Client: This site on transaldolase mixes greasy helix surfaces with charged and polar side chains. How does a minibinder cover the first kind without stranding the second away from water?

The target sequence is: MTDKLTSLRKLTTVVADTGDIAAMKLYQPQDATTNPSLILNAAQIPEYRKLIDEAIAWAREQSDSREQQIVDASDKLAVNIGLEILKLIPGRISTEVDARLSYDSERSVAKAKRLIKLYNEAGISNDRILIKLASTWQGIRAAEQLEKEGINCNLTLLFSFAQARACAEAGVYLISPFVGRILDWYKANSDQKEFAPHEDPGVISVTEIYQYYKQHGYDTVVMGASFRNSGEILELAGCDRLTIAPALLKELSEAQGEVERKLGYAGEIKARPEPLNEAQFYWEHHQDAMATEKLADGIRKFAIDQGKLEKMISDLL

The starting binder is: SEEEEDDATLLRAMEMANDAADADSFGRSEFHFEPSDAEGLTPEEKFRFTLLLLIKANTLNEYGDAQ

Consultant: We can weigh that by comparing each variant with the baseline, the best design so far. Every structure and outcome here reflects a model's prediction, not a laboratory measurement.

Client: What does D65G do, in the binder's tail?

Consultant: D65 rests against target R181. The variant comes out ahead in the prediction and becomes the baseline. Glycine only grazes target K301, so new contacts hardly explain the gain. A more flexible tail may settle more easily.

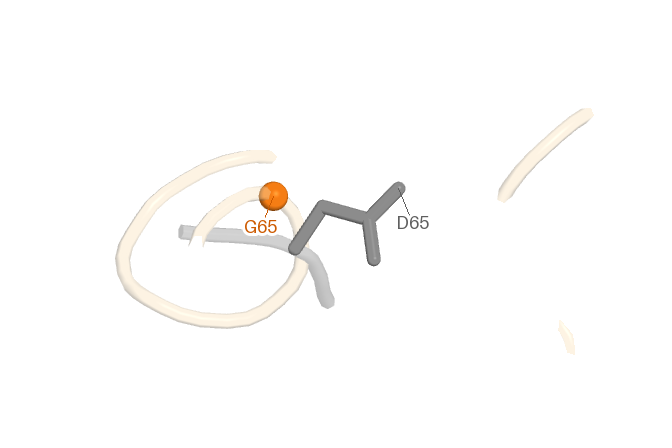
D65G, with the old binder overlaid on the new pose, old side chain gray and new residue orange; target residues, blue in close-ups, are too distant to appear. Only one of the repeated predictions is pictured each time, with dashes for its possible hydrogen bonds; the text goes by what most predictions agree on, which may be fewer bonds.

Client: And S25Q, in the binder's first helix?

Consultant: S25 hydrogen-bonds to target R228 through both backbone and side chain. Predicted binding is reduced, so serine stays. The model cannot place this variant reliably, but glutamine may be too long to reproduce that geometry.

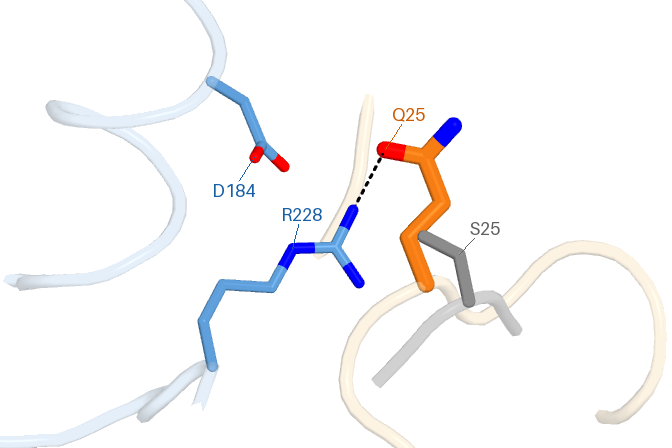
S25Q beside target D184 and R228.

Client: What about I55F, in the second helix?

Consultant: I55 sits against target L38 and I85. The variant falls far behind in the prediction and is dropped. No dependable pose emerges; the likeliest reading is that this hydrophobic spot lacks room for a rigid ring.

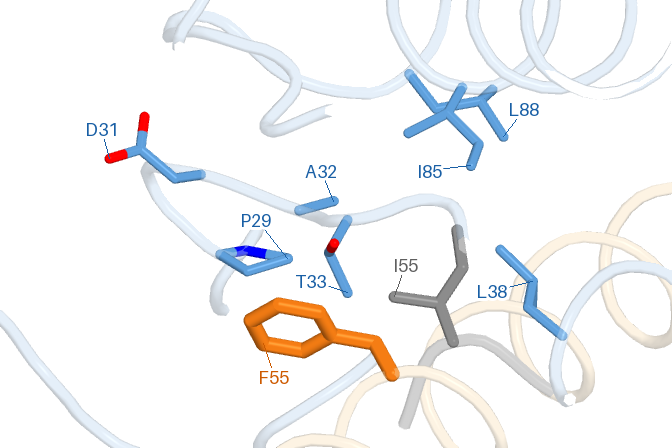
I55F among target residues including A32, L38, I85 and L88.

Client: How does D6L fare?

Consultant: D6, in the first helix, only brushes target P46. The mutation is predicted to be helpful and is carried forward. Leucine packs against that proline and the pose shifts: binder E2 also reaches it, and binder T9 gains packing and a hydrogen bond with target Q44, though binder N58 leaves target L38. A nonpolar side chain probably suits the proline ring better than an acid does, especially beside target E47.

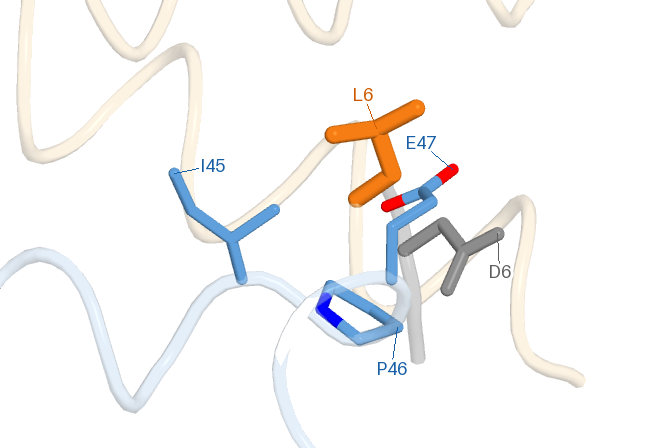
D6L with target I45, P46 and E47.

Client: What happens with D37I, in the loop between the binder's helices?

Consultant: D37 touches target I21, and its backbone hydrogen-bonds to target K25. This variant is predicted to bind more weakly, so aspartate remains. Isoleucine keeps the first contact but loses the hydrogen bond. New contacts elsewhere, with target D17 and S226, apparently do not compensate. Aspartate may better support the loop's shape.

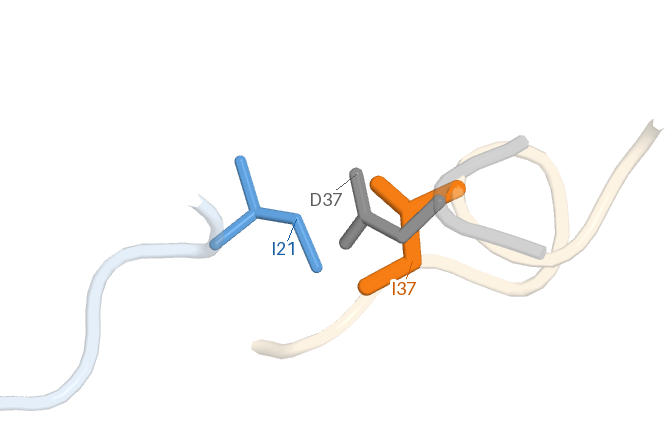
D37I next to target I21.

Client: And R12T, back in the first helix?

Consultant: R12 makes only glancing contact with target Q44. The variant comes out behind in the prediction and is set aside. Threonine finds no lasting partner, and the pose shifts, returning binder N58 to target L38. The contacts explain little, though threonine's lower preference for helices could matter.

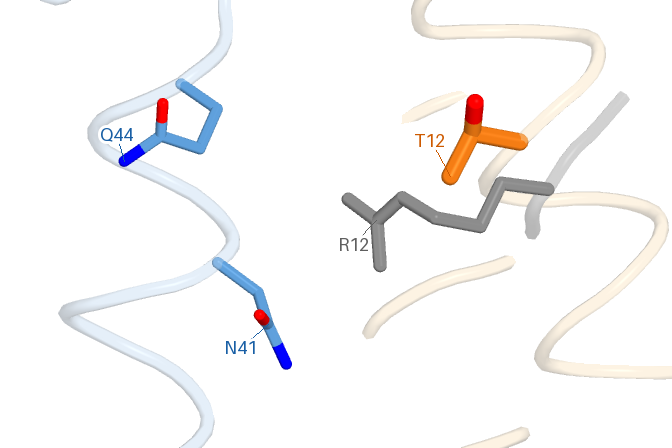
R12T near target N41 and Q44.

Client: What does F47V do?

Consultant: F47, in the second helix, lies against target I45, E47 and Y48. Predicted binding is greatly improved, and this becomes the baseline. Valine touches the same residues, while binder E5, F31 and I55 gain contacts with target P46, I21 and A32, respectively. The smaller side chain plausibly lets the whole binder seat more closely.

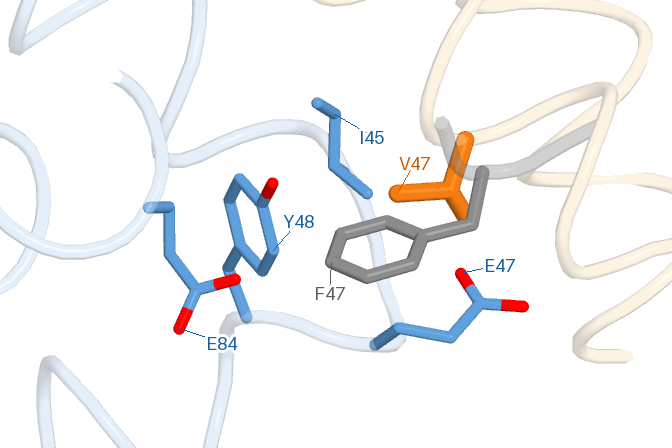
F47V with target I45, E47, Y48 and E84.

Client: How about R28K, in the connecting loop?

Consultant: R28 hydrogen-bonds to the backbone of target R228. Predicted binding is essentially unchanged, and the baseline keeps arginine. Lysine holds no steady contact with the target, which suggests that this hydrogen bond contributes little.

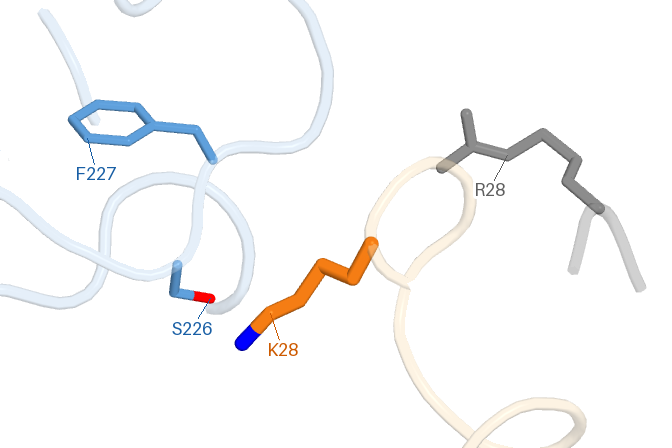
R28K near target S226 and F227, with the old binder overlaid on the new pose.

Client: What if L6G, R12D and R28A come together?

Consultant: In the baseline, L6 covers target P46, R12 skims target Q44, and R28 bonds to the backbone of target R228. The combination is predicted to be very harmful and is discarded. Glycine scarcely reaches the proline, and the other new residues have no stable partners. Binder F31 and I55 lose target I21 and A32, while binder E2 nears the like-charged target E47. Lost packing and a less stable first helix are plausible causes, but no single mutation can be blamed.

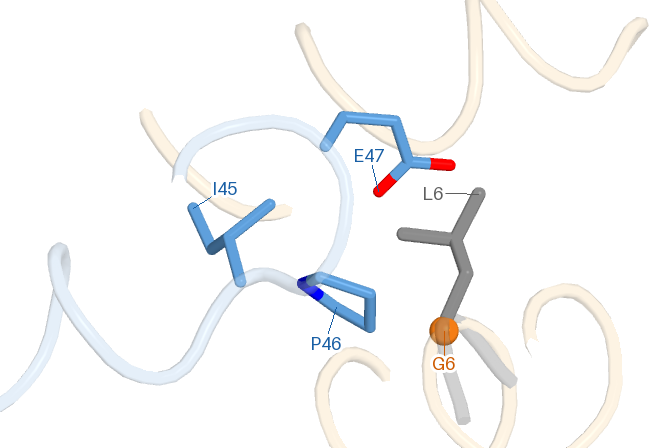
L6G beside target I45, P46 and E47.

Client: And L60R, in the second helix?

Consultant: L60 lightly touches target R181. Predicted binding is reduced, so leucine stays. The new arginine puts its positive charge near that target arginine, and backbone hydrogen bonds vanish from binder N61 and E62 to target R181, and from binder Y63 to target S226. Repulsion probably displaces this end of the helix.

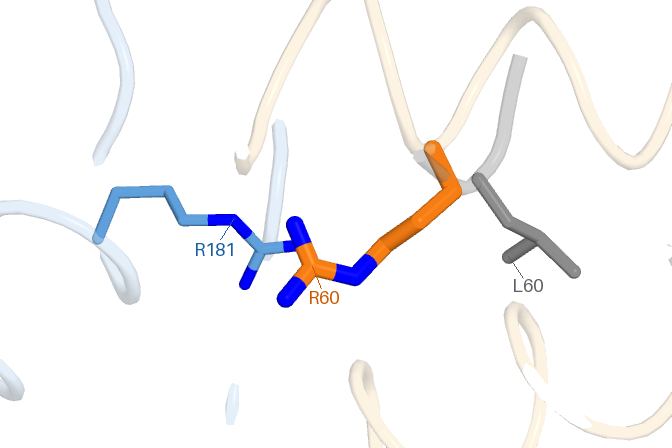
L60R with target R181.

Client: How does the combination of E2M, V47Y and L54S do?

Consultant: E2, in the first helix, contacts target P46. In the second, V47 meets target I45, E47 and Y48, and L54 meets target N41 and A42. The variant is predicted to bind far more weakly and is not kept. Its placement is too uncertain for contacts to be read. Tyrosine may crowd its site and serine may give up packing, but their effects are not separated here.

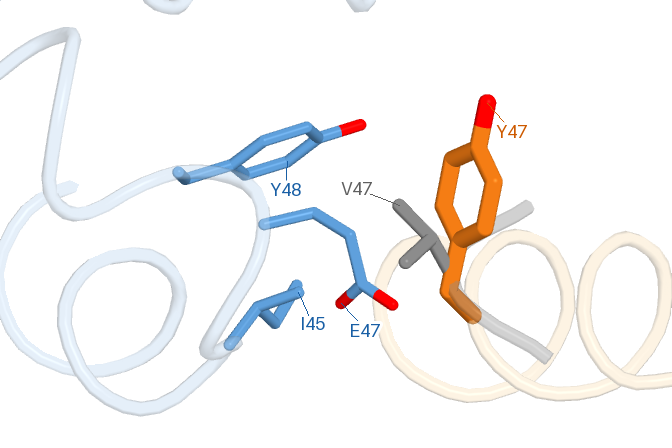
V47Y with target I45, E47 and Y48.

Client: What about T9V, D24A and F33V together?

Consultant: In the first helix, T9 touches target Q44 and I45 and hydrogen-bonds to the former's backbone, while D24 forms a salt bridge with target R228. Binder loop residue F33 lies on target I21 and M24. The variant comes out ahead in the prediction, and all three mutations enter the baseline. V9 retains packing against target Q44, A24 just grazes target F227, and V33 retains target I21. Binder E30 gains contact with target K250. Since contacts are mostly lost, they do not explain the gain. Easier seating or a lower cost of shedding water may contribute, and the credit belongs to the set.

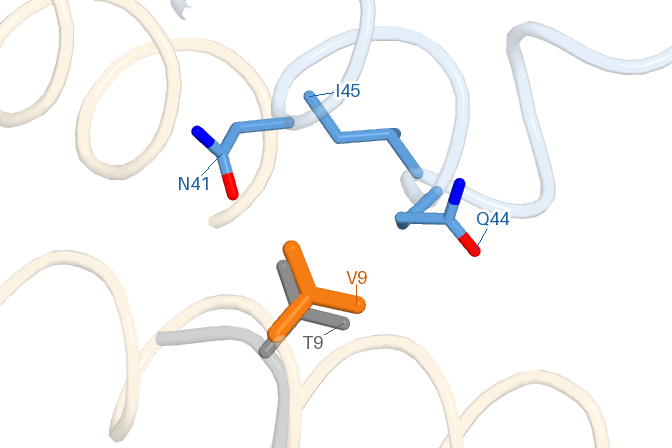
T9V near target N41, Q44 and I45.

Client: What does reversing a loop charge with E30R do?

Consultant: E30 leans on target K250. The mutation is predicted to be harmless but brings no clear gain, so glutamate stays. Arginine still touches that lysine despite their like charges, and binder F49 and Q67 pick up target I21 and S94. Those contacts may offset the repulsion, or water may screen it.

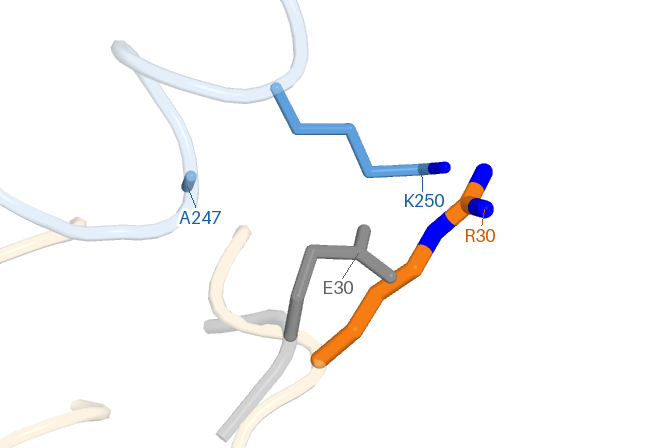
E30R beside target A247 and K250.

Client: And L54S by itself?

Consultant: L54 nestles against target N41 and A42. The variant comes out behind in the prediction, and leucine is retained. Serine touches target L38 instead, and binder R28 loses its hydrogen bond to target R228. Serine is probably too small and polar to cover the surface that leucine does.

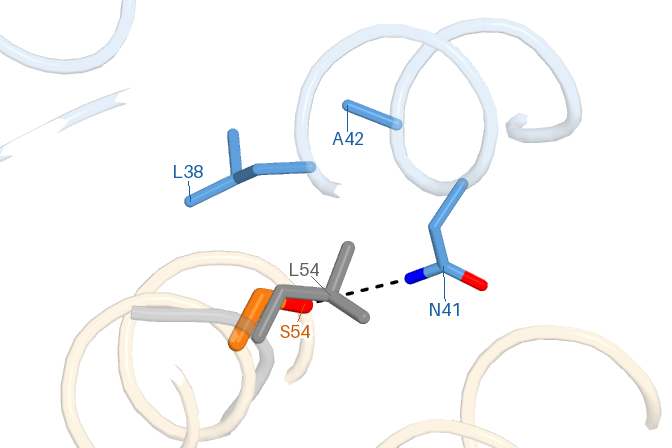
L54S with target L38, N41 and A42.

Client: How do L51I, L53R and E62D fare together in the second helix?

Consultant: L51 packs against target E84, I85 and L88, while L53 has no consistent target contact. E62 forms a salt bridge with target K132 and hydrogen-bonds to target T156 and, through its backbone, target R181. Predicted binding is sharply reduced, so the baseline stands. There is no trustworthy pose to inspect. Aspartate may fall short of its partners, isoleucine may fit poorly, or arginine may disturb the binder's fold; this variant cannot tell them apart.

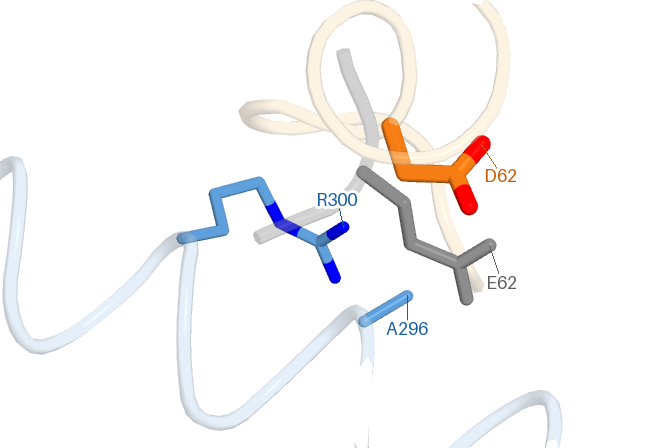
E62D with target A296 and R300, the old binder overlaid on the new pose.

Client: What does V47F do on this baseline?

Consultant: V47 still contacts target I45, E47 and Y48. The reversal is predicted to be harmful, so valine stays. Phenylalanine reaches the same residues, but binder R48 loses target L88, binder L51 loses target E84, and binder R28 loses its bond to target R228. This again suggests that a ring here props the binder away from other partners.

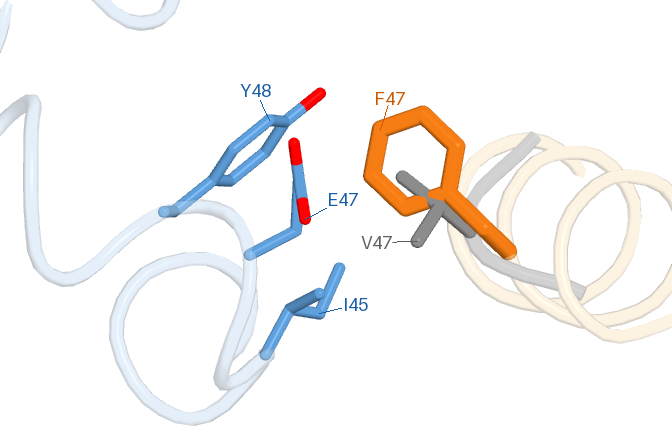
V47F against target I45, E47 and Y48.

Client: And F26W, in the connecting loop?

Consultant: F26 rests on target R228. The variant comes out about level in the prediction and is not adopted. Tryptophan keeps that contact and adds target F227, so there seems to be room for a larger ring but little reward.

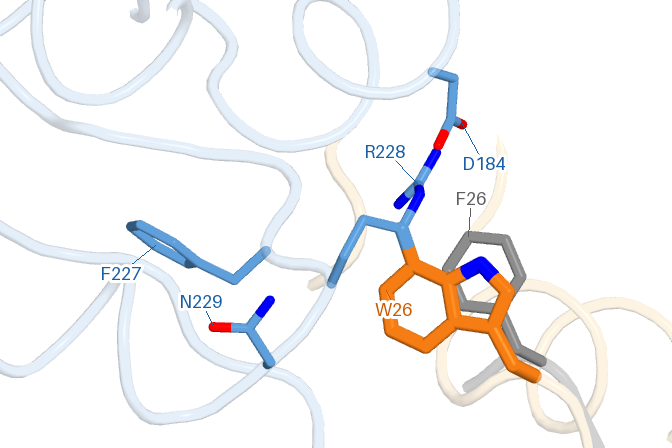
F26W with target D184, F227, R228 and N229.

Client: Which design is best overall?

Consultant: The one carrying D6L, T9V, D24A, F33V, F47V and D65G, which is predicted to bind far more tightly than the start and has a confidently modelled interface.

Its sequence is: SEEEELDAVLLRAMEMANDAADAASFGRSEFHVEPSDAEGLTPEEKVRFTLLLLIKANTLNEYGGAQ

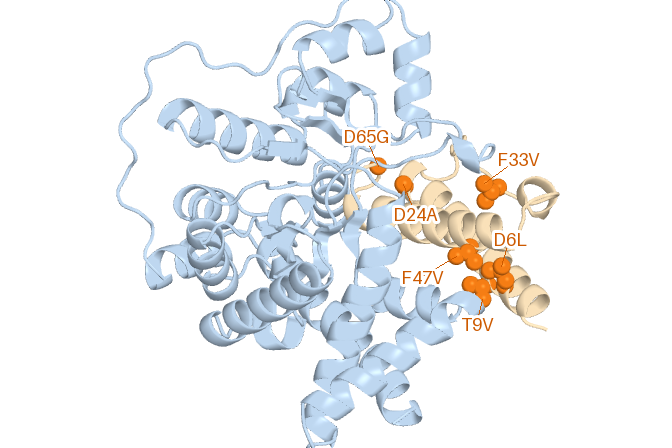
The final complex, with the target pale blue, the binder pale orange, and side chains that differ from the start as orange spheres.

Client: So what does this target want from a binder?

Consultant: The predictions favor a second helix with closely fitting aliphatic side chains: a compact V47 against target I45, E47 and Y48, L54 against target N41 and A42, and I55 against target A32 and I85. In the binder's first helix, they favor leucine at 6, facing target P46, serine at 25 and arginine at 12. Aspartate is preferred at binder position 37 and glycine at 65, while V9, A24 and V33 are supported only as a group.

The modelled interface also includes binder L51 on target I85 and L88, and salt bridges from binder K56 to target D17 and binder E62 to target K132, though none is tested alone. Binder loop positions 26, 28 and 30 tolerate the single substitutions tried. The predictions disfavor phenylalanine at binder positions 47 and 55, a small polar residue at 54, and a positive charge at 60, facing target R181.